Mutating a helical minibinder against a Rhodococcus STAS domain

The target is a STAS domain-containing protein from the Rhodococcus erythropolis group, and the starting design is a 65-residue minibinder with two helices at the interface.

Target: MSLTVIATSAAHGIVRYCVSGVIDATSCGTFAAHLGEITAAAHPFVLDLTGVPFVSVGGLSLIEALAHTTVRLDICWALAAQYSLHRFLTLLNIDAHIPSFTTDEAALAHLTNALGRFRPPG

Starting design: SRRRRREELRELLRYLRRVIESWKEEYRRHREERGPFGGSLRSMMRRIRRAYREVEAELEELEEE

All structures and all judgments of binding here come from computation, not measurement.

The binder's first helix lays L12, Y15, L16, R18, V19, S22 and W23 across the target's F54, V57, F88 and L91. Binder Y15 hydrogen-bonds to the backbone of target V55, and binder E26 to target S56 and the backbone of V57 and G58. From the second helix, L41, M44 and I48 cover a hydrophobic patch formed by the target's V57, L60, F88, L92 and I94, while binder R47 pairs with target E64. Each trial mutates the best binder so far, called the reference.

1. Relative to the starting design, S22->Q, E26->D and I48->V together leave the predicted association about the same. Q22 still rests on target F54. The shorter D26 gives up the hydrogen bonds to target S56, V57 and G58, and V48 keeps target L92 but loses V57 and F88. New contacts from binder E11 to target S84 and from binder L12 to target F88 may compensate. The reference stays.

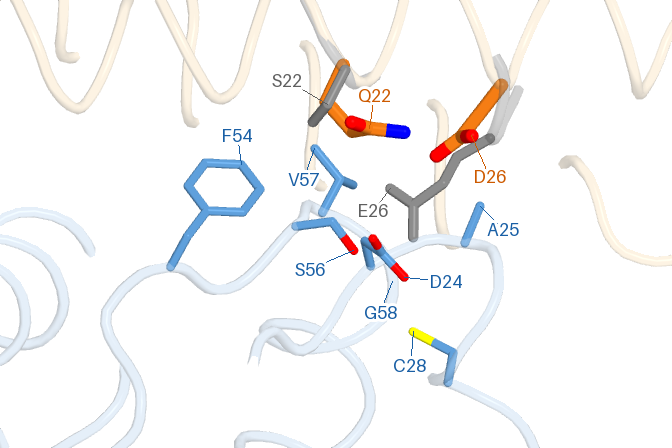
E26->D and S22->Q near target A25, F54 and S56, with old side chains in gray, new ones in orange and target residues in blue. In every panel, a dashed line is a polar contact in that particular model; the text goes by what most predictions agree on, which may be fewer bonds.

2. E8->D, compared with the reference, produces equivalent predicted binding. The glutamate only grazes target Y83, and the aspartate only grazes Y83 and R87. Shortening a side chain at the rim while keeping its charge seems to matter little, and the mutation is not kept.

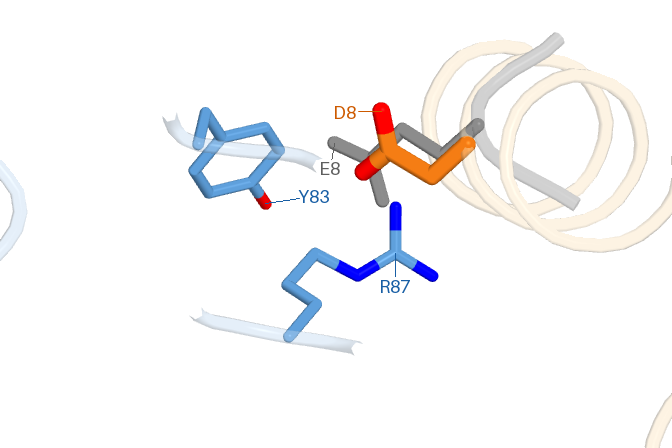
E8->D beside target Y83 and R87.

3. Computed binding by the variant with R5->E, L12->A and M44->T trails that of the reference. R5 lay near the like-charged target R87, L12 touched target L91, and M44 covered target V57, L60 and I94. The variant cannot be placed reliably, so its contacts are unknown. Shrinking two hydrophobic side chains may outweigh any relief of charge repulsion, but no single mutation can be blamed. All three are dropped.

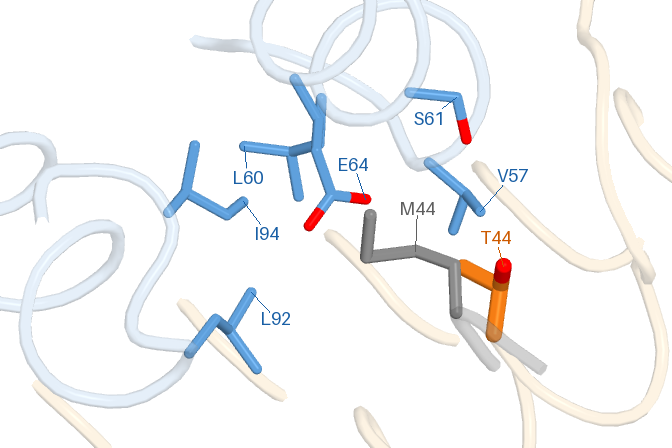
M44->T near target V57, L60 and I94, with the variant laid onto the earlier design's pose.

4. The V19->L variant is predicted to bind the target about as well as the reference. Valine touches target F54 and F88, and the longer leucine adds S56, V57 and L60. Meanwhile binder Y15 loses target S84 and binder I48 loses target F88, so the extra bulk may merely redistribute the packing. The reference is unchanged.

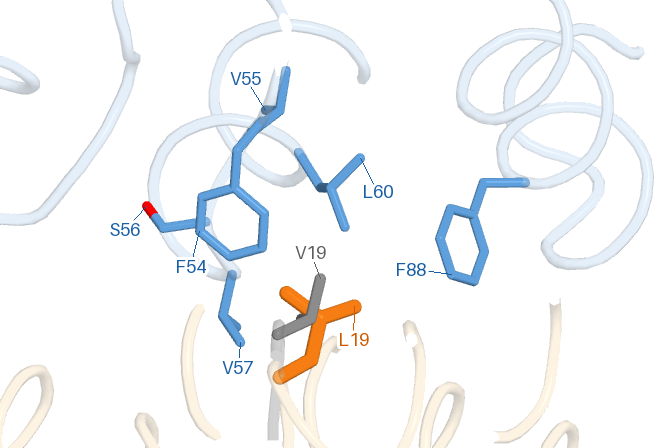
V19->L among target F54, S56, V57, L60 and F88.

5. The predicted effect of V19->Q, W23->S and M45->A, judged against the reference, is an improvement. Q19 stays on target F54 and hydrogen-bonds to the backbone of target V55, something neither valine nor leucine can do with its side chain. S23 still touches target V57 despite its small size, and A45 brushes V57 where methionine had no lasting contact. Farther along, binder E25 gains target A25 and binder R29 gains target T26. The new hydrogen bond and the reduced bulk may both help, but their shares cannot be separated. This variant becomes the reference.

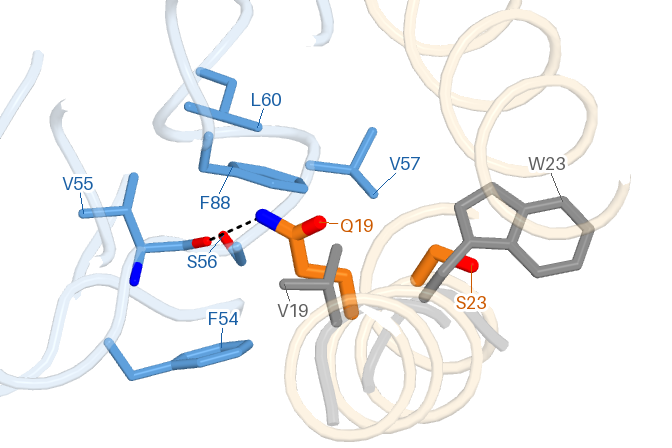
V19->Q and W23->S against target F54, V55 and V57.

6. R29->Y counts as a loss for predicted binding. Arginine lies against target A25 and T26, whereas tyrosine keeps only A25. Some hydrophobic contacts appear elsewhere, but binder Y15 loses both target F54 and its bond to the V55 backbone, and binder E25 loses target A25. A rigid ring may fit this loop less well than a flexible chain and unsettle the helix. R29 stays.

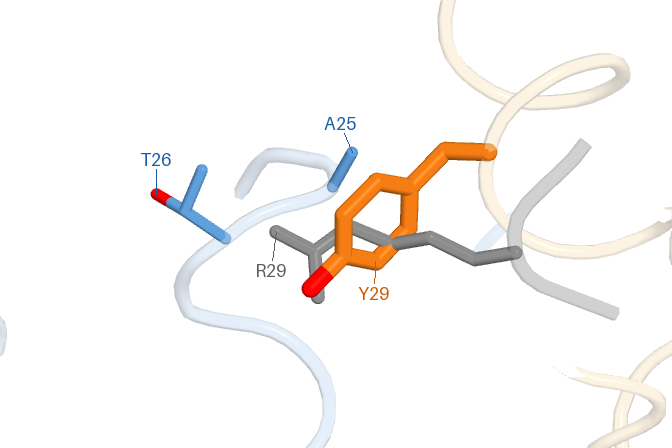
R29->Y beside target A25 and T26.

7. Relative to the reference, Y15->V, R18->Y and E26->Y together weaken the predicted association. V15 keeps target F88 but loses F54 and the bond to the V55 backbone. Y18 touches target F54, as arginine did. Y26 keeps target A25 but none of the bonds to S56, V57 and G58. Losing polar anchors at two places is a plausible cause, although trial 1 gave up the E26 bonds without a net cost. None of the three is kept.

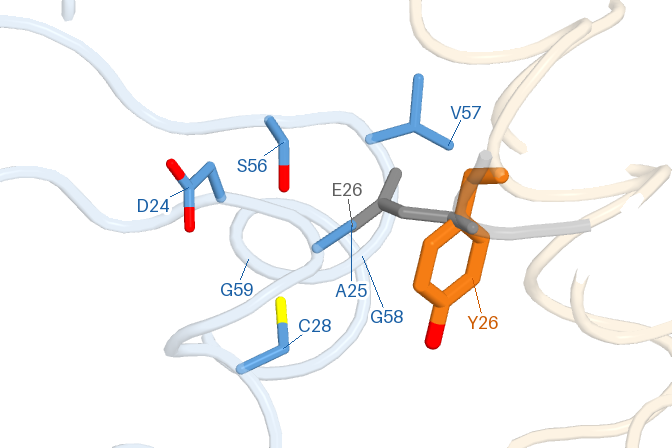
E26->Y near target A25, S56, V57 and G58.

8. R47->N, compared with the reference, produces much looser predicted binding. Arginine forms a salt bridge with target E64 and a hydrogen bond to the backbone of target L92. The variant has no trustworthy modelled pose, but asparagine is uncharged and probably too short to span the two partners. This single mutation suggests that R47 is a major anchor, and the arginine is retained.

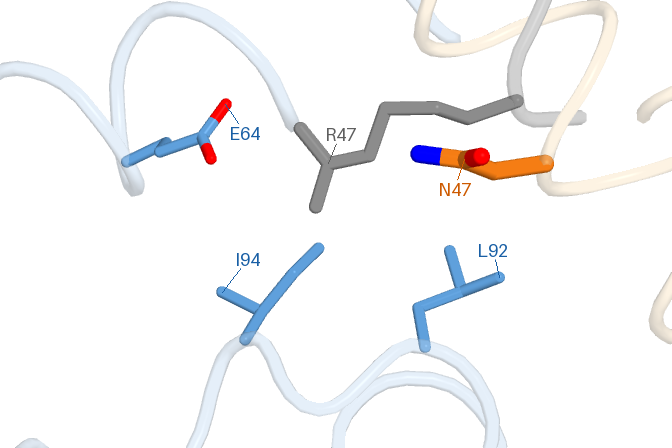
R47->N near target E64, L92 and I94.

9. Computed binding by the S22->E variant surpasses that of the reference. Like serine, glutamate lies against target F54, and it also reaches a hydrogen bond to the backbone of target A25. That bond apparently outweighs the approach to the like-charged target D24. Glutamine, tried here among other mutations in trial 1, made no such bond. E22 is carried forward.

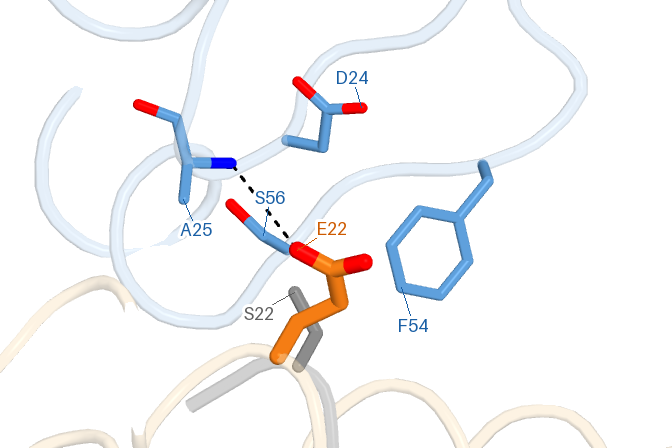
S22->E among target D24, A25, F54 and S56.

10. The variant with S40->A and L62->V is predicted to bind better than the reference. Serine 40 hardly meets target S61, while the backbone of A40 hydrogen-bonds to it. Binder position 62 has no persistent target contact with either side chain. Elsewhere, binder R5 is no longer close to the like-charged target R87, and binder F37 loses target C28. Alanine favors helices and may help seat this segment, but neither mutation is tested alone. Both enter the reference.

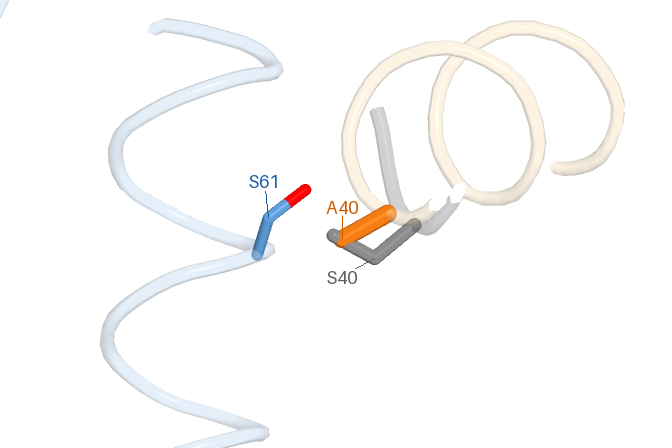
S40->A beside target S61.

11. The effect of A51->V on predicted binding, judged against the reference, is an improvement. Both side chains touch target L91, and with valine present binder M44 also reaches target L92. Two extra methyl groups probably fill the space against this leucine-rich surface more fully. The variant becomes the reference.

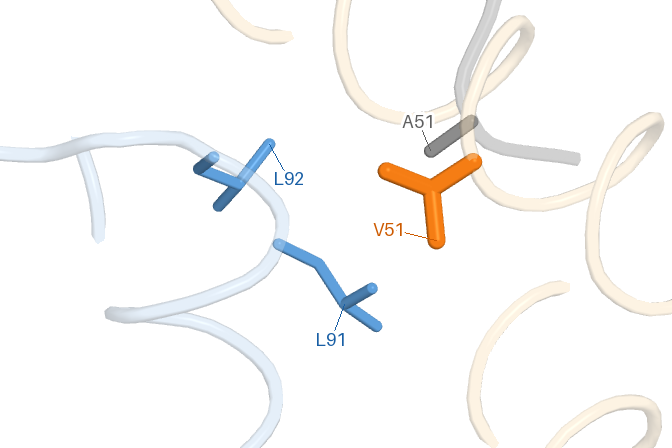
A51->V against target L91 and L92.

12. E56->Q counts as neutral for predicted binding. Neither side chain keeps up any contact with the target, which is probably why removing the charge does so little. Binder F37 loses target G58 and S61 at no evident cost. The mutation is not adopted.

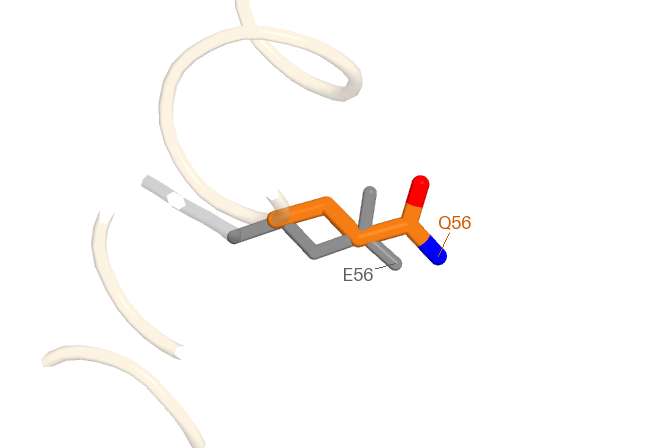
E56->Q, with no target residue near enough to be drawn.

13. Relative to the reference, L16->A does not appreciably alter the predicted association. Alanine still touches target F88, as leucine did. Binder E8, L12 and V51 gain target Y83, S84 and F88, respectively, while binder Q19, E22 and I48 lose target F88, the A25 backbone bond and V57. These shifts appear to balance, and L16 stays.

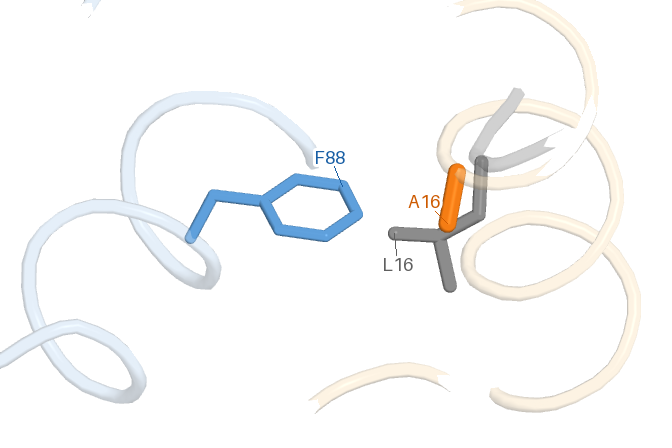
L16->A beside target F88.

14. L41->I, compared with the reference, produces equivalent modelled binding. Leucine sits against target V57, whereas isoleucine, which branches closer to the backbone, only skims V57, G58 and S61. Binder F37 trades target S61 for C28. The position seems to accept either hydrophobic shape, and the reference stands.

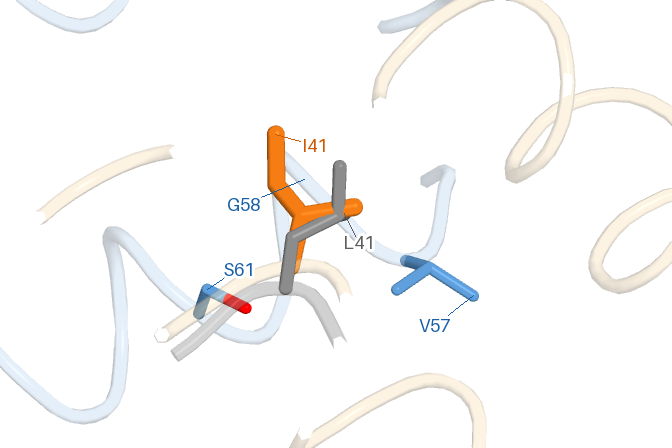
L41->I near target V57, G58 and S61.

15. Predicted binding by the H30->W variant resembles that of the reference. Neither ring settles against the target, so the larger one appears to have little to add. Binder M44 picks up target S61, while binder F37 loses target G58 and S61. H30 is kept.

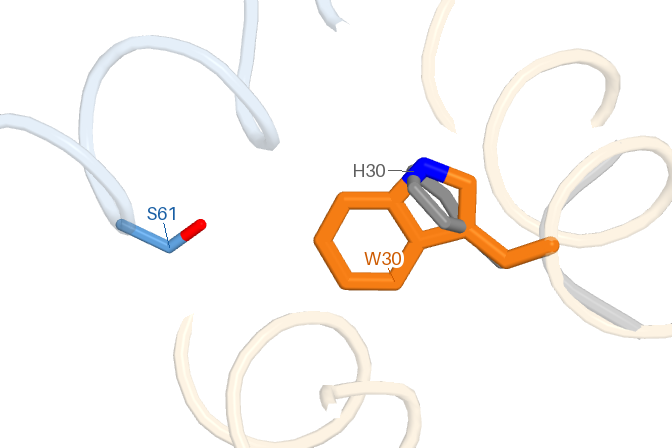
H30->W with target S61.

16. The I48->V variant is expected to bind about as well as the reference. Isoleucine touches target V57, L60 and L92. Valine gives up L60, but binder V51 now reaches target L92, which may offset the missing methyl group. The result agrees with trial 1, where the same mutation was part of a neutral set. I48 stays.

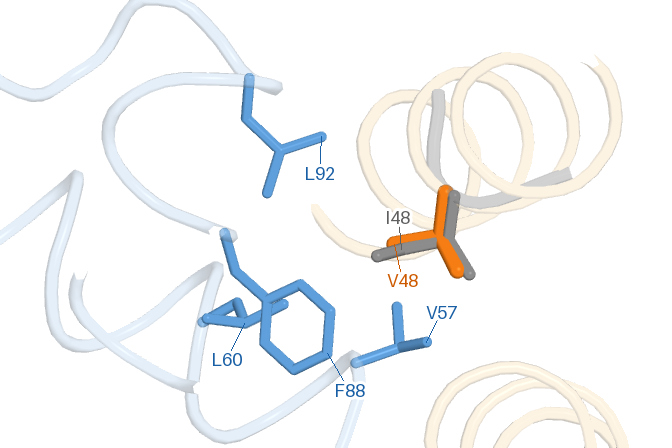
I48->V among target V57, L60, F88 and L92.

17. The effect of R18->V on predicted binding, judged against the reference, is a large reduction. Both side chains touch target F54, and binder L12 even gains target L91, so the contacts do not explain the drop. Arginine's length, its charge or its greater helix preference may matter. Tyrosine in trial 7 also kept F54 in a variant predicted to be weaker, though other mutations accompanied it. R18 is retained.

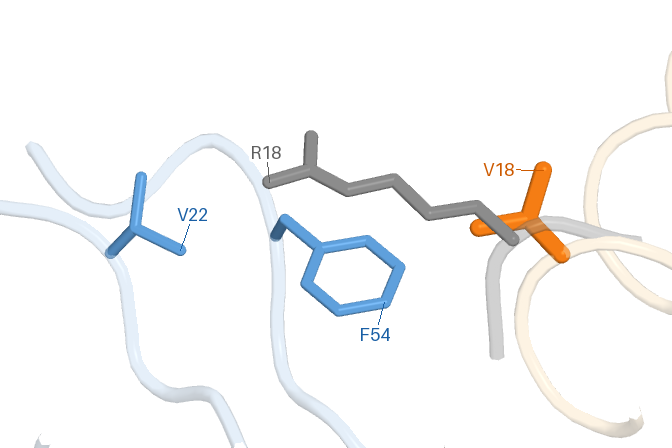
R18->V beside target V22 and F54.

The best design is the one from trial 11, carrying V19->Q, S22->E, W23->S, S40->A, M45->A, A51->V and L62->V. Its interface is modelled with confidence, and it is predicted to bind far better than the starting design.

Final design: SRRRRREELRELLRYLRRQIEESKEEYRRHREERGPFGGALRSMARRIRRVYREVEAELEEVEEE

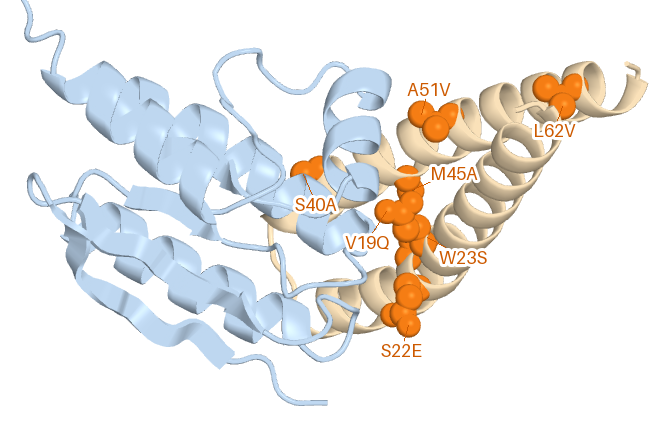
The whole final complex, with the target in pale blue, the binder in pale orange and the side chains that differ from the start as orange spheres.

For this target, the predictions favor a hydrophobic center bordered by long polar side chains. The clearest requirements are binder R47, which joins target E64 and the L92 backbone, and binder R18, which lies on target F54. Shortening either arginine alone brings a large predicted loss.

Along the target's loops, the favored binder offers hydrogen bonds to the main chain: Y15 and Q19 to target V55, E22 to target A25, and E26 to target G58 as well as to S56. Of these residues, only E22 has its benefit shown by a single mutation. Binder R29 is preferred to tyrosine beside target A25 and T26.

Over the target's V57, L60, F88, L91 and L92, the predictions favor aliphatic side chains at binder positions 12, 41, 44, 48 and 51, with valine better than alanine at 51. Small residues at binder 23, 40 and 45 belong to favorable combinations. Modest changes at binder 16, 41 and 48 are tolerated, and those tried at 8, 30 and 56 gain nothing. Besides shortening the two key arginines, the changes to avoid are tyrosine at 29 and the combinations that shrink L12 and M44 or replace Y15, R18 and E26.